How does a binder grip a surface that mixes oily side chains, charged groups and a strand edge whose backbone needs hydrogen-bond partners? That is the problem at this site on an AMP-binding protein from Pectobacterium, and the binder is a 122-residue nanobody. All structures and binding effects here are computed rather than observed.

Target sequence: VDFNATDTDLPHALIHTLFEQQVALTPDATAIVFEEQHITYDELNRRANRLAHHLLSLNVKPDDRVALCLERSPDMVVGLLGILKAGAAYVPLDPAYPAERLAYMLDDAAPVVLLTHSSRRDAFHHALPT

Starting nanobody: QVQLVETGGGLVQAGGSLRLSCAASGNIFSSNRMGWYRQAPGKQRELVAAIESDGDEKYADSVQGRFTISRDNAKNAVYLQMNSLTPEDTAVYFCNALVHFPEFDVFALRYWGQGTQVTVSS

Co-folded model of the target and the binder:
């Protein structure tokens, strides 16, 4: 019902708008602390904008699905924000899932783009055993 | 604006051949890995063949020796020559690109086409 949706989830489009408002207010404040890394709102915003530009260069359209398969990290946040800034729909995939399950989820979601780490690019290329 | 467009699918008799083409429009870097995947009804999408930017080729066991992947970087295209086709090769075939942006060493973006149907009759 309505109050459950309001209580538990924000619209993804609203999330990047709120983020951009915070960047305007406190660009030099720390937005993320991860291990020993401190990333400011301004730096996070710049990285997310560059990723969004790359997605748009691939002709990602409003409401296209873009899957994100990254471990928890600053890169995951950059990925999420970049997808939202490009106007696309975010589809989360847990990299800890078995490859067969990830393949099924990708078929079901049918995203136009999958965003992963370069080191994991081959995870979706292996031939299935016979 | 980048699109991957697969062509060359169709109906073919067992033992026959088809050549699939995947043309990219837009700014696809020559350093991209390109691949062909297929999906039969009720089955998972599976890798058929992949070709690295340096020309290194990889094939699924089920198609080894029958299929040949190639690329033409000047035309921003990749091809799949399919010989000795059997009904088990019937599927929708998808082209993809693994796009790497150098300023994002950590990110790779995989982009798919719409697919082309291949039907092999006995």
């Amino acid at each position: 019902v309505d109050f459950n949706a309001t209580d538990t989830d924000l619209p993804h489009a609203l999330i990047h708008t709120l983020f951009e408002q915070q960047v305007a207010l406190t660009p030099d404040a720390t937005a993320i602390v991860f291990e020993e890394q401190h990333i400011t709102y301004d730096e996070l915003n710049r990285r997310a904008n560059r990723l969004a530009h790359h997605l748009l260069s691939l002709n990602v359209k409003p409401d296209d699905r873009v899957a994100l398969c990254l471990e928890r990290s600053p890169d995951m946040v950059v990925g999420l924000l970049g997808i939202l800034k490009a106007g696309a729909a975010y589809v989360p995939l847990d990299p800890a899932y078995p490859a067969e399950r990830l393949a099924y989820m990708l078929d079901d979601a049918a995203p136009v783009v999958l965003l992963t780490h370069s080191s994991r690019r081959d995870a979706f290329h292996h031939a299935l055993p016979t | 604006q980048v699109q991957l467009v697969e062509t060359g699918g169709g109906l073919v008799q067992a033992g026959g051949s088809l050549r699939l083409s995947c043309a990219a429009s837009g700014n696809i870097f020559s350093s991209n890995r390109m691949g062909w995947y297929r999906q039969a009804p009720g089955k998972q999408r599976e890798l058929v063949a992949a070709i690295e930017s340096d020309g290194d080729e990889k094939y699924a066991d089920s198609v080894q020796g029958r299929f040949t992947i190639s690329r033409d970087n000047a035309k921003n295209a990749v091809y799949l020559q399919m010989n000795s086709l059997t009904p088990e090769d019937t599927a929708v075939y998808f082209c993809n690109a693994l796009v790497h942006f150098p300023e994002f060493d950590v990110f790779a973006l995989r982009y798919w086409g719409q697919g082309t149907q291949v039907t092999v009759s006995s």

Numbering is sequential along each chain, not by an antibody scheme. The nanobody's CDR3 loop initially runs along the strand edge, with Val106, Ala108 and Arg110 bonding backbone to backbone with target Ser118, Thr116 and Leu114. Its Phe101 and Phe104 lean on a target helix at His54, while its Phe107 and Leu109 cover a largely hydrophobic patch. Each variant is made from the best design so far, the incumbent.

## Variant 1

Phe107Leu with Ala108Ser appears to compromise predicted binding. In the incumbent, Phe107 lies against target Leu70, Asp75, Val78 and Leu115, a space leucine may fill less well. The variant cannot be placed reliably, however, and the serine could equally be responsible.

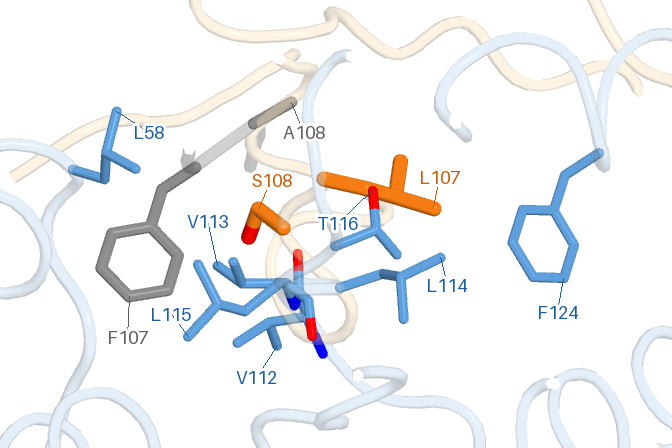
Phe107Leu and Ala108Ser are laid onto the earlier pose, with old side chains gray, new ones orange and target residues, including Leu115 and Thr116, blue. In every panel, a dashed line is a polar contact in that particular model; the discussion ignores those that don't recur across predictions.

## Variant 2

With Asp105Thr and Arg110Glu, computed affinity worsens. Asp105 only grazes target Ser118, whereas Arg110 belongs to the strand pairing. Reversing its charge may be the cost, but there is no dependable pose to check.

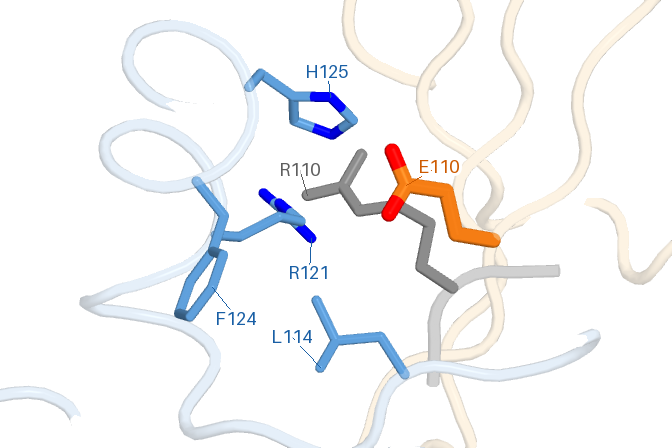
Arg110Glu is shown with target Leu114, Arg121, Phe124 and His125.

## Variant 3

The Phe101Tyr, Arg110Leu variant is predicted to bind less tightly than the incumbent. It adds a hydroxyl to the ring touching target His54 and removes the polar side chain at 110. Its placement is too uncertain to say which matters.

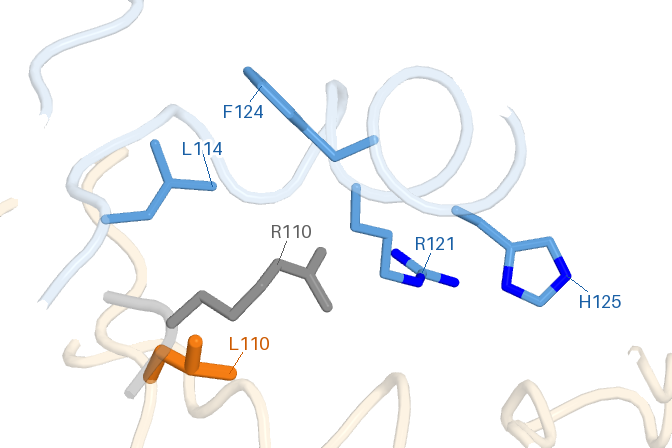
Arg110Leu is shown with target Leu114, Arg121 and Phe124.

## Variant 4

Phe101His with Val106Ala appears to weaken modelled binding. Phe101 rests on target His54, and Val106 on target Asp75 and His117. Both replacements offer less hydrophobic surface, a plausible cost, though no convincing pose emerges.

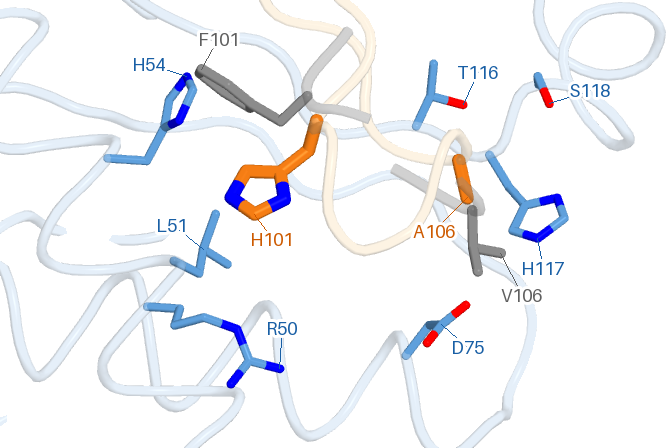
Val106Ala and Phe101His are shown with target His54, Asp75 and His117.

## Variant 5

With Val106Asp and Ala108Ile, predicted affinity improves greatly, and this becomes the incumbent. Both positions keep their backbone bonds. Asp106 gives up valine's packing, while Ile108 reaches target Ser118 and Arg121. Elsewhere, binder Glu52 gains a salt bridge to that arginine, Arg33 bonds to target His125, and Gln44 meets target Asp107. Isoleucine's branched side chain favors strand geometry and adds packing, which could explain the gain, but neither change is tested alone.

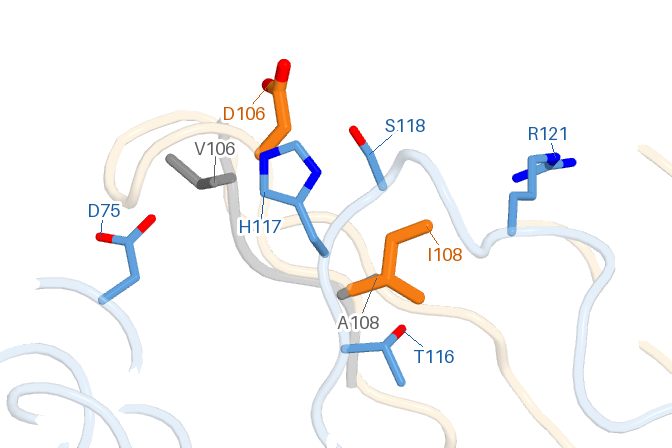
Ala108Ile and Val106Asp are shown with target Thr116, Ser118 and Arg121.

## Variant 6

The Asn32Tyr, Arg110His variant is expected to bind less tightly. Position 32 makes no lasting contact either way. In this incumbent, Arg110 also hydrogen-bonds to target Thr116 and the backbones of target Arg120 and Arg121. Histidine keeps the strand pairing but drops the Thr116 and Arg120 bonds, a loss that may outweigh some extra packing by Ile108.

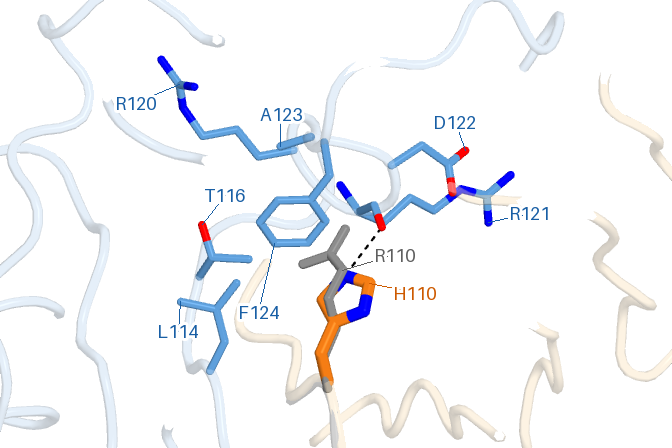
Arg110His is shown with target Leu114, Thr116, Arg120 and Arg121.

## Variant 7

Arg33Ser, Lys58Asn and Ile108Arg together appear to compromise predicted binding severely. Binder Lys58 hardly reaches the target, but Arg33 bonds to target His125 and Ile108 lies against target Arg121. An arginine at 108 might repel that neighbor, although no reliable pose confirms it.

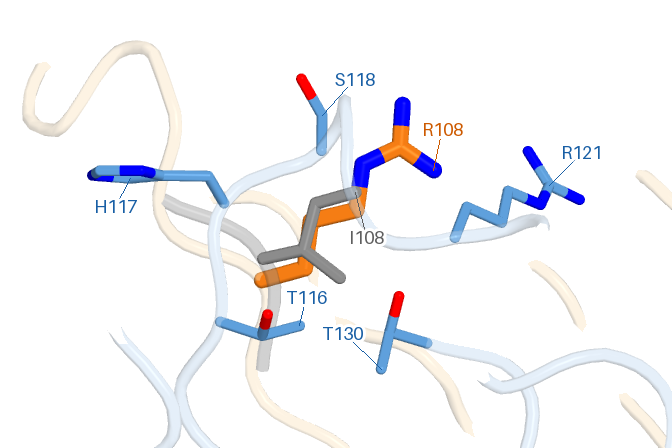
Ile108Arg is shown with target Thr116, Ser118 and Arg121.

## Variant 8

With Lys58Arg, Asp105Ser and Ile108Tyr, computed affinity falls sharply. Binder positions 58 and 105 make little contact, so suspicion falls on tyrosine, perhaps too bulky for isoleucine's place against target Ser118 and Arg121. The variant's own contacts are unresolved.

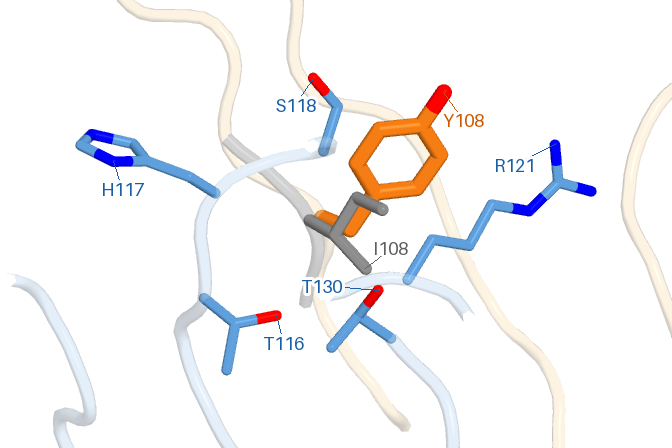
Ile108Tyr is shown with target His117, Ser118 and Arg121.

## Variant 9

The Leu98Tyr, Phe104Trp, Ile108Leu variant is predicted to bind far less tightly. Leu98 and Ile108 both touch target Arg121, and Phe104 lies along the target helix from Arg47 to His54. Larger rings may crowd these places, and leucine lacks isoleucine's branch near the backbone, but without a trustworthy pose these remain guesses.

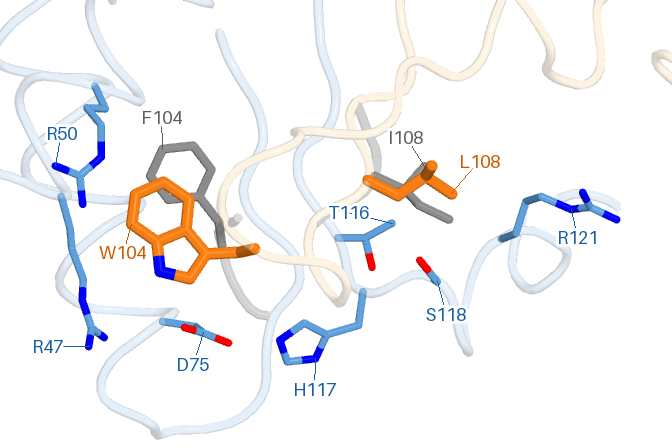
Ile108Leu and Phe104Trp are shown with target Arg47, Arg50, Ser118 and Arg121.

## Variant 10

Leu98Thr with Arg110Asp appears to reduce modelled binding. Thr98 still touches target Arg121. Asp110 retains the strand pairing and finds target His125, but loses arginine's bonds to target Thr116, Arg120 and Arg121. The pose shifts, and binder Val2 and Arg33 lose hydrogen bonds too, suggesting that the short acid holds this region poorly.

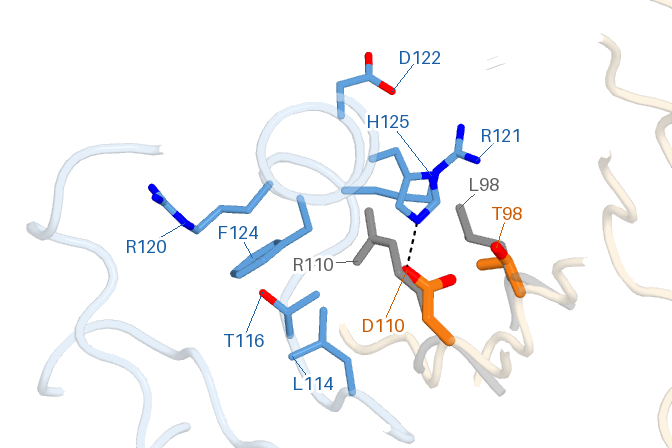
Arg110Asp and Leu98Thr are shown with target Thr116, Arg121 and His125.

## Variant 11

With Arg33Tyr and Asp106Gln, predicted affinity worsens. The local contacts do not explain why: both positions keep their hydrogen bonds, and they add packing on target His125 and His117, respectively. The cost may lie elsewhere, since Phe107 leaves target Leu51 and Arg110 loses its packing on target Leu114 and its bond to target Thr116.

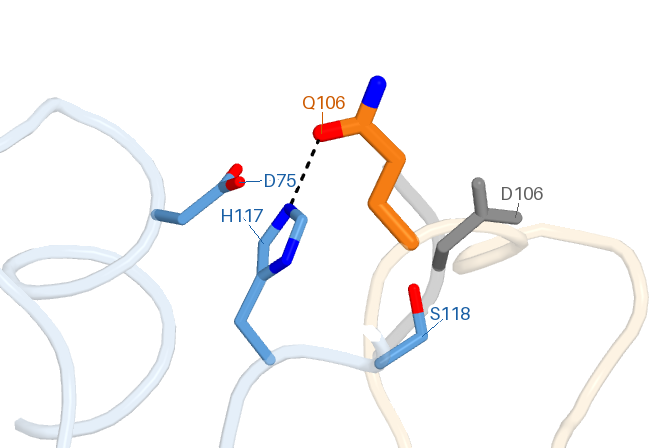
Asp106Gln is shown with target Asp75, His117 and Ser118.

## Variant 12

The Leu98Gln, Phe104Leu, Arg110His variant is predicted to bind more tightly and becomes the incumbent. Where Leu98 only packed against target Arg121, Gln98 hydrogen-bonds to its backbone and side chain. Leu104 keeps the helix contacts except target Arg47. His110 preserves the strand pairing, bonds to target Thr116 and nestles against target Leu114, Thr116 and Arg121, though binder Glu52 loses its salt bridge. The same histidine was part of a losing pair in variant 6, so either its companions supply the gain or its value depends on them.

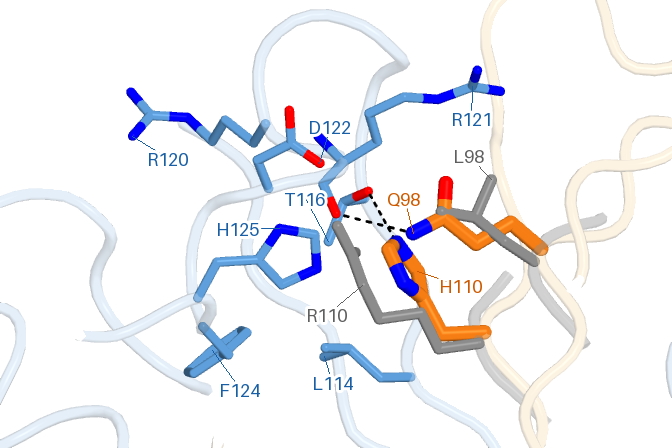
Arg110His and Leu98Gln are shown with target Leu114, Thr116 and Arg121.

## Variant 13

Arg33Glu, Phe101Gln and His110Asn appear to weaken predicted binding greatly. Glu33 trades a salt bridge with target Asp122 for one with target Arg121, removing a like-charge pairing. But Gln101 scarcely reaches target His54, Asn110 keeps the hydrogen bonds while packing less, and the pose moves. Losing both rings may cost more than the new polar contacts return.

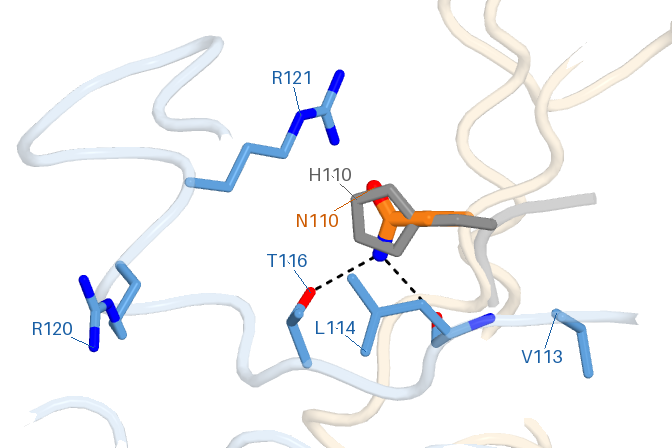
His110Asn is shown with target Leu114, Thr116 and Arg121.

## Variant 14

With Glu103Asp, Phe107Leu and Ile108Ala, computed affinity drops steeply. Asp103 still bonds to target His54 but no longer packs against it, and Leu107 loses target Val78 and His117. Ala108 keeps isoleucine's partners with less bulk. All three side chains shrink and the pose shifts, so a looser fit seems likely, despite the return of binder Glu52's salt bridge.

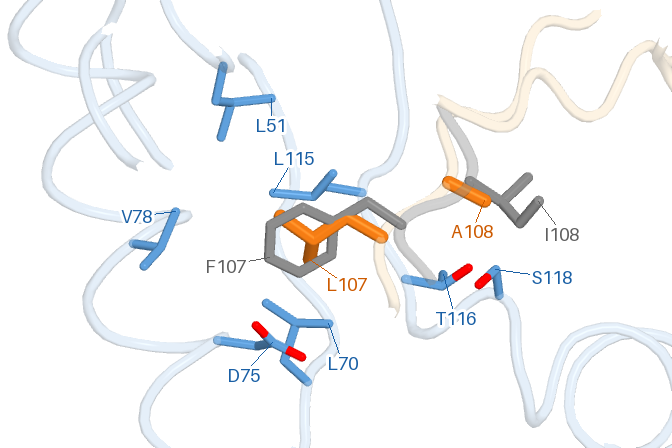
Phe107Leu and Ile108Ala are shown with target Leu70, Val78, Leu115 and Ser118.

## Variant 15

The Gly35Leu, Asp105Gly variant is expected to bind more tightly, and both changes are kept. Direct contacts explain little: Leu35 just brushes target His125, and position 105 has no steady partner before or after. Elsewhere, Asp106 gains a bond to the backbone of target Ser118 and binder Trp112 pairs backbones with target Val112, while Leu109 leaves target Leu55. Glycine's flexibility may let the loop settle into this longer pairing, but its effect cannot be separated from the leucine's.

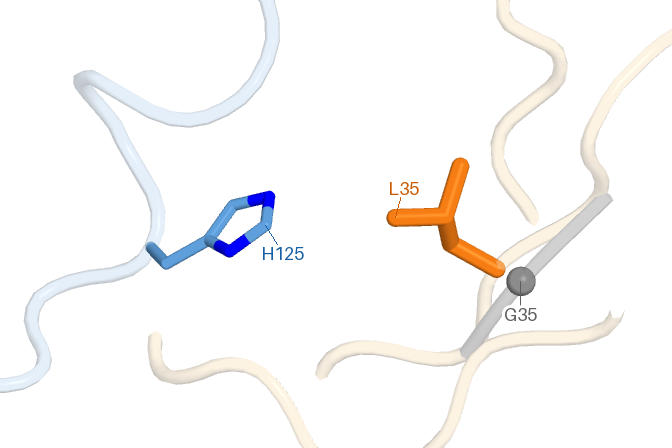
Gly35Leu is shown with target His125.

## What this target wants

The best design comes from variant 15 and is predicted to bind far better than the start, with a confidently modelled interface. It carries Gly35Leu, Leu98Gln, Phe104Leu, Asp105Gly, Val106Asp, Ala108Ile and Arg110His.

Final nanobody: QVQLVETGGGLVQAGGSLRLSCAASGNIFSSNRMLWYRQAPGKQRELVAAIESDGDEKYADSVQGRFTISRDNAKNAVYLQMNSLTPEDTAVYFCNAQVHFPELGDFILHYWGQGTQVTVSS

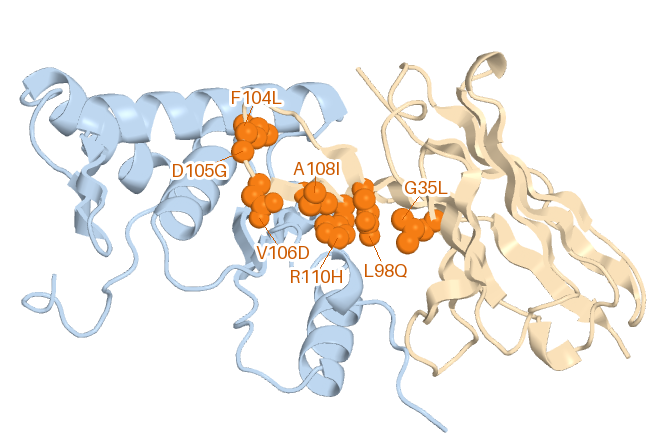
The final complex has the target in pale blue, the binder in pale orange and side chains that differ from the start as orange spheres.

The predictions favor a binder that pairs with the target's strand edge through the backbones of binder positions 106, 108, 110 and 112. Along that stretch they favor aspartate at 106 to bond with target Ser118, isoleucine at 108, and histidine or arginine at 110 to combine packing with hydrogen bonding. Phe107, Leu109 and Tyr111 cover the hydrophobic patch. Against the helix, the favored set is phenylalanine at 101, glutamate at 103 and leucine or phenylalanine at 104, while Gln98 and Arg33 engage target Arg121 and Asp122.

The predictions argue against shrinking Phe107, making 101 more polar, putting an acid at 110 or replacing Ile108, even with leucine. Every change came with others, so these preferences are inferred from combinations. Together they suggest preserving the backbone pairing and its close packing before adding salt bridges.